Designing a nanobody against a Sporosarcina DUF2508 protein

The target is a DUF2508 domain-containing protein from Sporosarcina.

Target sequence: MIKEAVSRKSKLKRIFDDRLRSLMTATRDEWEQAKVIENHLDDYDQEVFIRRKITESKHFYLYKEAKARNLGRD

Starting nanobody, numbered sequentially along the chain: EVQLVESGGGLVQPGGSLRLSCVGSGRTFNELSVGWYRQAPGQEPEFLARILPDGRARYADSVKGRFTISRDLAKSTVYLQMDYLKPEDTAVYYCNAFNKATMTVAWGQGTQVTVSS

Computed backbone of the complex, before any changes:
């Protein structure tokens, strides 16, 4: 019982951490793309500005979550 | 979709100069905003310069005064003239092009620039 419960908990942690890593990579790529588009514009564009801010906030939120979980320690 | 090919990279001594070229294919090239970026290993891409369809240029503060972006519309080519090169300029240099009508970006495959004594 106790051995199996610990093994199941460890497997769930790995699955969750792997999904977090995948999401961090995708969110970072979206943020970088939004910055590139913004650099190509001469004038303020509200939709482009808002998208860059949203992708930036998602990236840093996930970075903080990964640090709190010690992602990449193993 | 537009295809971009960079060229002109190589090995140069500190204080030297290089001119990079970004050749575009497709009839809409002169309607695109074209930019230059560089990436050193383990770092995020760094914006250097871009030129708008109307010819106006913008530069990152880190390269202003040393790098010049220009274009030759007849040849569908955008240039990056790099002067007073430093070892810190060592990176892979990429051009990209932004199509405002589709909100899409196309990238070249990059050209290596190495500044070493």
């Amino acid at each position: 019982m106790i051995k199996e419960a610990v093994s199941r908990k460890s497997k769930l942690k790995r699955i969750f951490d792997d999904r977090l890593r995948s999401l961090m990579t995708a969110t970072r790529d979206e943020w970088e793309q939004a910055k590139v588009i913004e650099n190509h514009l001469d004038d303020y564009d509200q939709e482009v500005f808002i998208r860059r801010k949203i992708t930036e906030s998602k990236h840093f939120y996930l970075y903080k979550e990964a640090k709190a979980r010690n992602l990449g320690r193993d | 979709e537009v295809q971009l090919v960079e060229s002109g990279g190589g090995l140069v001594q500190p204080g030297g100069s290089l001119r990079l070229s970004c050749v575009g294919s497709g009839r809409t090239f002169n309607e695109l905003s074209v930019g230059w970026y560089r990436q050193a290993p383990g770092q995020e891409p760094e914006f250097l310069a871009r030129i708008l369809p109307d010819g106006r240029a913008r530069y990152a503060d880190s390269v202003k005064g040393r790098f010049t972006i220009s274009r030759d519309l007849a040849k569908s080519t955008v240039y990056l003239q790099m002067d007073y090169l430093k070892p810190e300029d060592t990176a892979v240099y990429y051009c990209n092009a932004f199509n405002k009508a589709t909100m899409t970006v196309a990238w070249g495959q990059g050209t290596q620039v190495t500044v070493s004594s």

All structures and binding effects here are predictions from computer models, not measurements.

The first mutant combines L52V and R58P in the nanobody's CDR2 with V105L in CDR3. Originally, L52 rests against target D42, R58 hydrogen-bonds to the backbone of target N39, and V105 contacts target V36. The combination is predicted to diminish binding, and the starting design remains the current lead. The mutant cannot be placed reliably on the target. Proline cannot supply arginine's hydrogen bond, which may contribute.

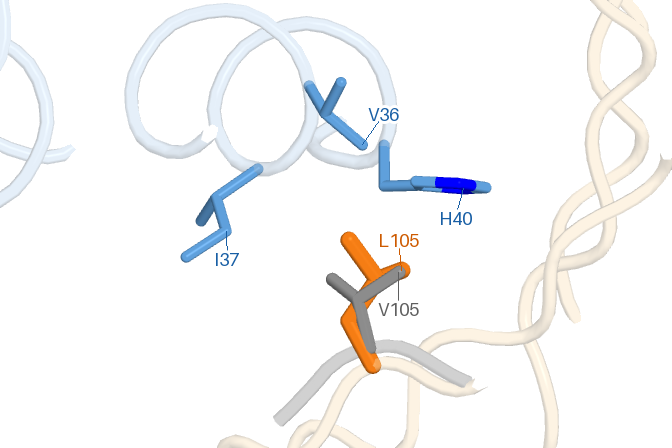
V105L is overlaid on the earlier pose near target V36, I37 and H40, with the old side chain gray, the new one orange and target residues blue. Only one of the repeated predictions is pictured each time, with dashes for its possible hydrogen bonds; some don't hold up in repeat predictions, and the text doesn't count them.

The next mutant carries R50V in CDR2 with F98P and M103W in CDR3. R50 touches target H40 and bonds to the target's N39 backbone, F98 lies against target I37 and H40, and M103 only grazes target I37 and V48. These replacements are predicted to boost binding, and the mutant becomes the current lead. V50 loses the hydrogen bond but still touches H40, while P98 keeps both neighbors. W103 spreads across target I37, E47, V48 and R51, and the binder's unchanged K100 gains salt bridges to target D45 and E47 and a contact with V48. Tryptophan's broad ring and the new charge pairing plausibly help, though no replacement is tested alone.

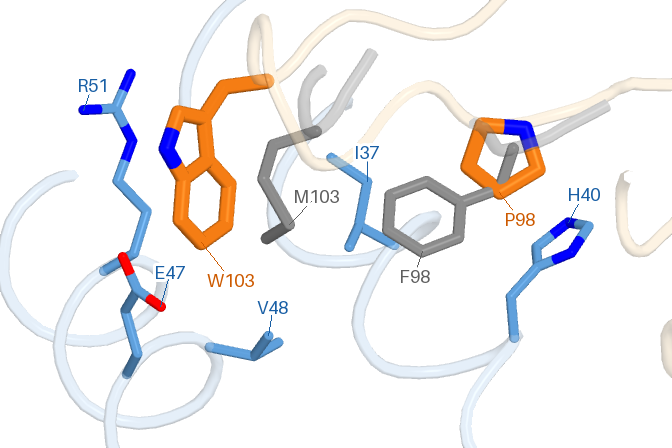
M103W and F98P appear near target I37, H40, E47, V48 and R51, with the old binder overlaid on the new pose.

V34I in CDR1 is then tried with R58I and W103I. V34 brushes target H40, R58 now bonds to the backbone of target N39 and L41, and W103 covers the patch around target I37 and V48. Predicted binding is greatly diminished, so the current lead stays. The model finds no trustworthy arrangement. Isoleucine offers neither arginine's hydrogen bonds nor tryptophan's breadth, and either loss could matter.

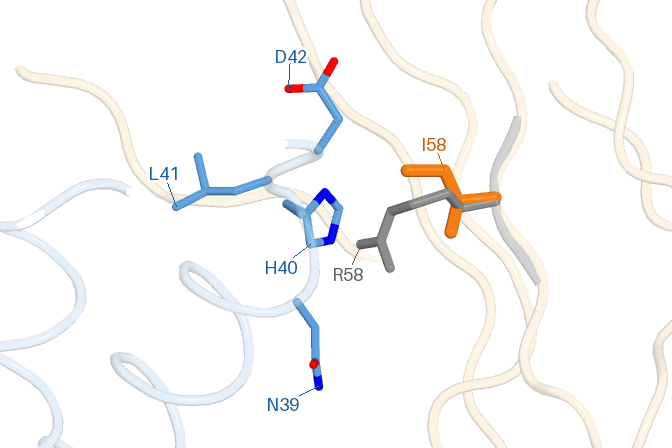
R58I is overlaid on the earlier pose beside target N39, H40, L41 and D42.

Another mutant brings together L52Y, P98A and W103K, where the old residues touch target D42, target I37 and H40, and the target's I37, E47, V48 and R51 patch, respectively. It is predicted to diminish binding and is set aside. Y52 adds a hydrogen bond to the target's H40 backbone and A98 keeps proline's contacts, but K103 only skims the surface. The binder also loses K100's bridge to target E47 and a backbone bond from V105 to target Q33. A thin, charged lysine probably fills the patch poorly.

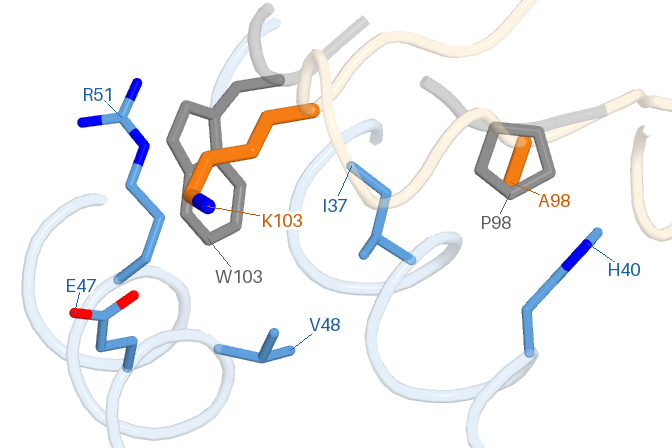
W103K and P98A are shown with target I37, H40, E47, V48 and R51.

In CDR3, N99S is paired with K100R. N99 hardly reaches target I37, while K100 bridges to target D45 and E47 and leans on V48. The model predicts a boost in binding, and this mutant takes over as the current lead. Both new residues keep the old contacts, and the binder's R58 gains one with target D42. Arginine's flat, charged tip may suit the acidic pair, but the contacts do not settle which replacement helps.

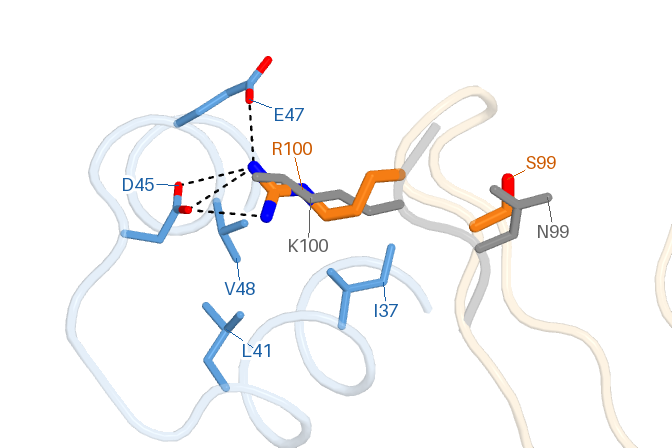
K100R and N99S are shown near target I37, D45, E47 and V48.

R100N and T104G also both fall in CDR3. R100 pairs with target D45 and E47, and T104 lightly touches target Q33 and I37. A large drop in binding is predicted, leaving the current lead in place. No dependable pose emerges. Short, neutral asparagine cannot form salt bridges, and glycine may loosen the loop.

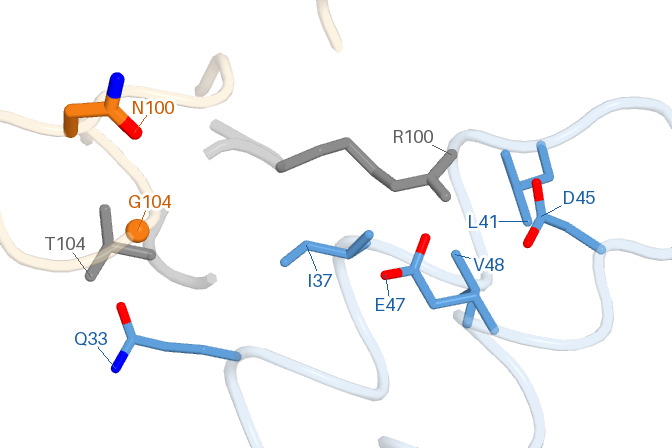
R100N and T104G are overlaid on the earlier pose near target Q33, I37, D45 and E47.

The following mutant contains V50Q, R58L and P98T. V50 and P98 both meet target H40, P98 also meets I37, and R58 holds the target backbone at N39 and L41. Together they are predicted to diminish binding sharply, and none is kept. The pose is again uncertain. Leucine removes the hydrogen bond donors at 58, while the other replacements put polar groups where nonpolar ones fitted.

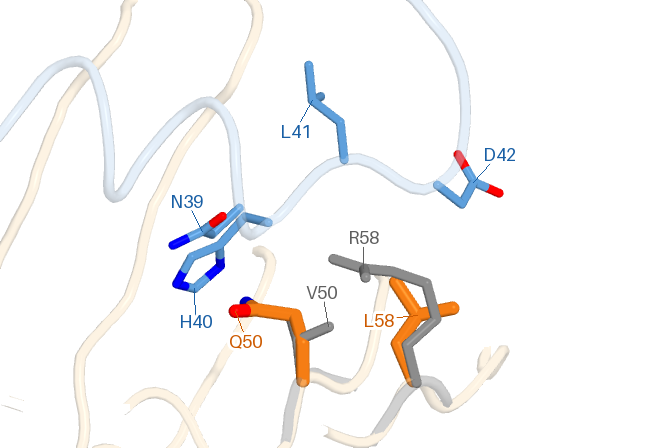
R58L and V50Q are overlaid on the earlier pose beside target N39, H40, L41 and D42.

R58K and R100K exchange arginines for lysines. R58 bonds to the target backbone and touches target D42, while R100 engages target D45, E47 and V48. Binding is predicted to diminish, so the arginines stay. K100 keeps the same partners, and K58 keeps the backbone bonds but loses D42. Charge alone seems insufficient in at least one of these places, perhaps because arginine offers more surface and more hydrogen bonding directions.

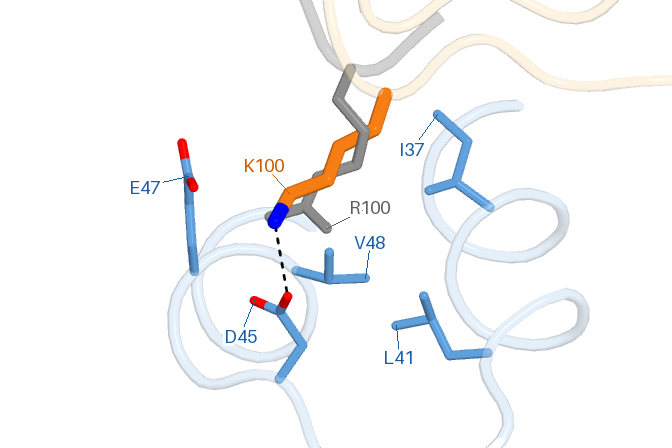
R100K is shown with target D45, E47 and V48.

Next, S33G in CDR1 joins L52H and R58K. S33 nestles against target H40 and hydrogen-bonds to it, while L52 and R58 both touch target D42. This set is predicted to diminish binding greatly and is dropped. H52 gains a hydrogen bond to D42, and the binder's framework E44 is no longer near the like-charged target E32. However, K58 again loses D42, and G33 scarcely reaches H40. Removing serine's hydroxyl is a plausible cost that the gains do not cover.

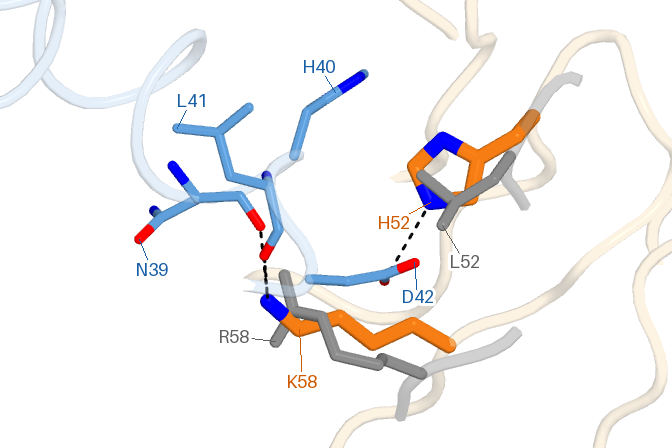
R58K and L52H are shown beside target N39, H40, L41 and D42.

G35R in CDR1 is combined with R100K. G35 sits at the edge of contact with target H40, and R100 bridges to target D45 and E47. The prediction is for severely diminished binding, and the current lead holds. The complex cannot be modelled with confidence. Since lysine at 100 gives a defined pose in other designs, crowding by the bulky R35 is the likelier explanation.

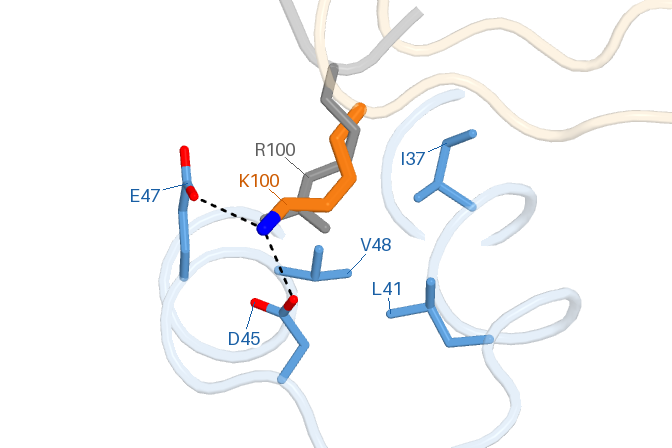
R100K is shown near target L41, D45, E47 and V48.

S33N and W103M alter the serine bonded to target H40 and the tryptophan spanning target I37, E47, V48 and R51. Predicted binding falls steeply, and neither is retained. There is no reliable pose to inspect. Methionine made little contact at 103 in the starting design, and asparagine may be too large for serine's spot.

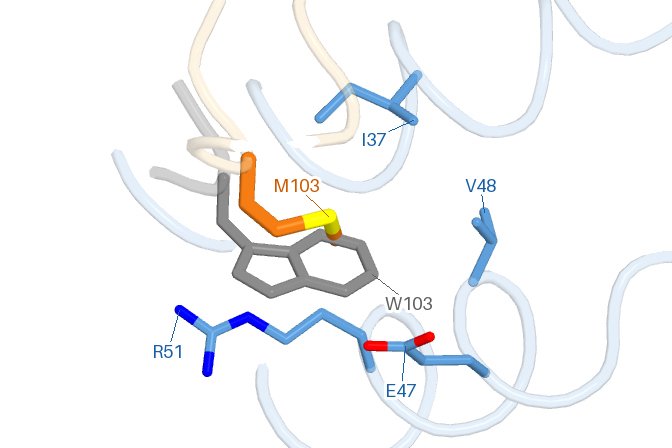
W103M is shown with target I37, E47, V48 and R51.

V34I returns, this time with L52Q. V34 is only just in contact with target H40, and L52 rests against target D42. The pair is predicted to boost binding and becomes the current lead. I34 remains peripheral, while Q52 keeps the D42 contact and hydrogen-bonds to the target's H40 backbone. The binder's R58 now forms a salt bridge with D42, and its T104 settles against target Q33. An amide probably suits this polar stretch better than leucine, though V34I may contribute. Tyrosine made the same backbone bond in a mutant that fared worse, so that bond guarantees nothing.

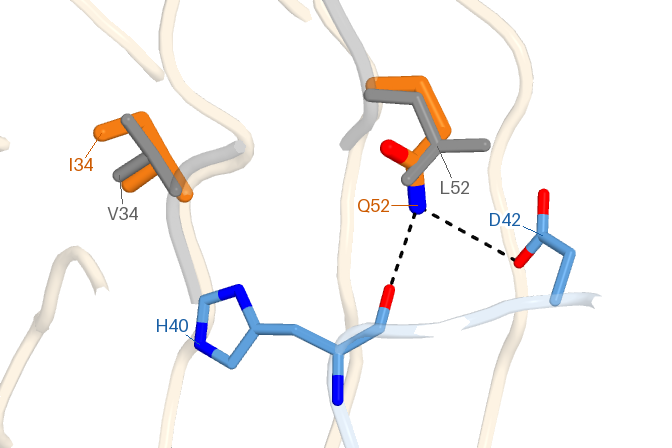
L52Q and V34I are shown with target H40 and D42.

R56E in CDR2 is tested with P98I. R56 by now only brushes target D42, and P98 lies against target I37 and H40. Diminished binding is predicted, so the current lead is unchanged. I98 additionally reaches target V36, but E56 puts a negative charge near D42, and the binder's S33, R100 and T104 lose close contact with target H40, V48 and Q33, respectively. Repulsion and a shifted fit could both be responsible.

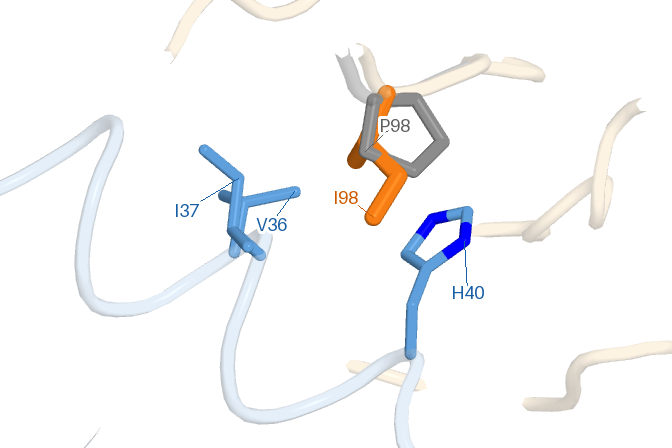
P98I is shown with target V36, I37 and H40.

Within CDR3, N96G accompanies R100K. N96 hydrogen-bonds to target H40, and R100 pairs with target D45 and E47. This mutant is predicted to diminish binding substantially and is discarded. K100 preserves the salt bridges, but G96 almost loses touch with H40. The binder's framework Y37 picks up a bond to H40, while its S33, T104 and V105 each lose some contact. The asparagine probably helps seat the histidine, although lysine may share the blame.

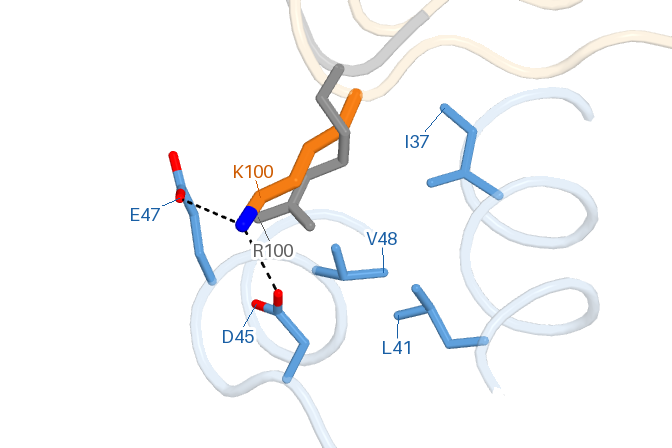
R100K is shown near target I37, D45, E47 and V48.

S33A is paired with V105I. S33 bonds to target H40, while V105 lies against target Q33, V36 and I37 and makes a backbone hydrogen bond to Q33. Modelled binding is strongly diminished, and the current lead stands. Both new residues keep their neighbors but lose the hydrogen bonds, and the binder's R58 loses its bridge to target D42. New backbone bonds from binder G35 and W103 apparently fail to compensate.

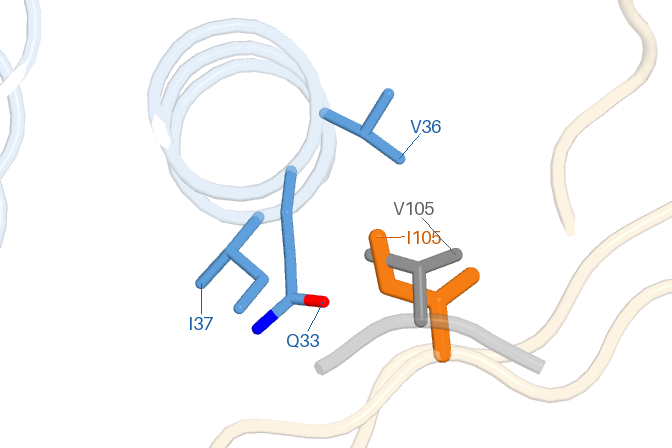
V105I is shown with target Q33, V36 and I37.

V105I is also tried with R56N, replacing the valine bonded to target Q33 and the arginine at the fringe of target D42. These replacements are predicted to diminish binding and are not kept. N56 gains a hydrogen bond to D42, but I105 again lacks the Q33 bond, and the binder's P98 and T104 lose contact with target I37 and Q33, respectively. The recurring loss suggests that a larger side chain at 105 nudges CDR3 out of place.

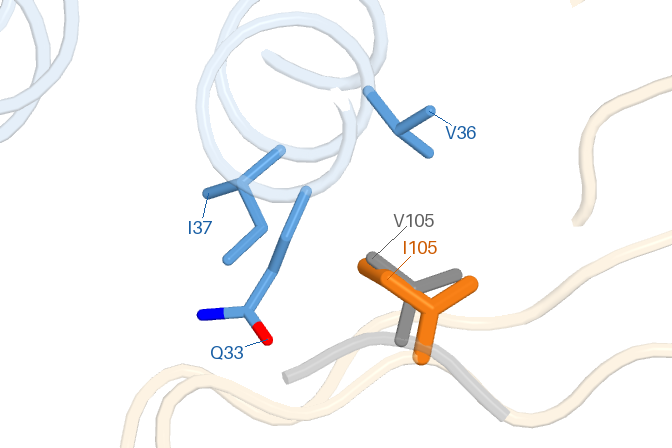
V105I is shown beside target Q33, V36 and I37.

The best design overall carries V34I, R50V, L52Q, F98P, N99S, K100R and M103W. Its interface is modelled with confidence, and it is predicted to bind far better than the starting nanobody.

Final sequence: EVQLVESGGGLVQPGGSLRLSCVGSGRTFNELSIGWYRQAPGQEPEFLAVIQPDGRARYADSVKGRFTISRDLAKSTVYLQMDYLKPEDTAVYYCNAPSRATWTVAWGQGTQVTVSS

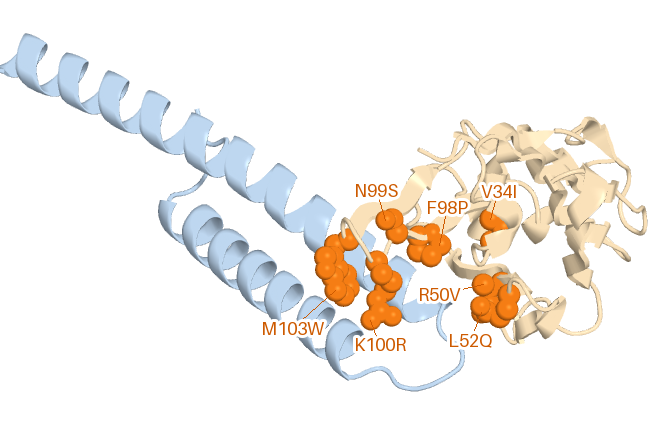
The whole final complex shows the target in pale blue, the binder in pale orange and side chains that differ from the start as orange spheres.

The predictions favor a binder that surrounds target H40, using serine at 33 and asparagine at 96 for hydrogen bonds and compact valine at 50 and proline at 98 for nonpolar contact. Along the target's N39 to D42 stretch, they favor glutamine at binder position 52 and arginine at 58, which bond to exposed backbone and engage D42. Target D45 and E47 call for a positive residue at 100, with arginine apparently preferred. The helical surface at target I37, E47, V48 and R51 suits a broad tryptophan at 103, while binder V105 and framework Y37 and W107 cover target V36.

Because replacements always came in groups, these preferences are inferences. The predictions argue against stripping the polar side chains around target H40, adding bulk at binder positions 35 or 105, shrinking 103, removing the positive charge at 58 or 100, and placing an acid near target D42.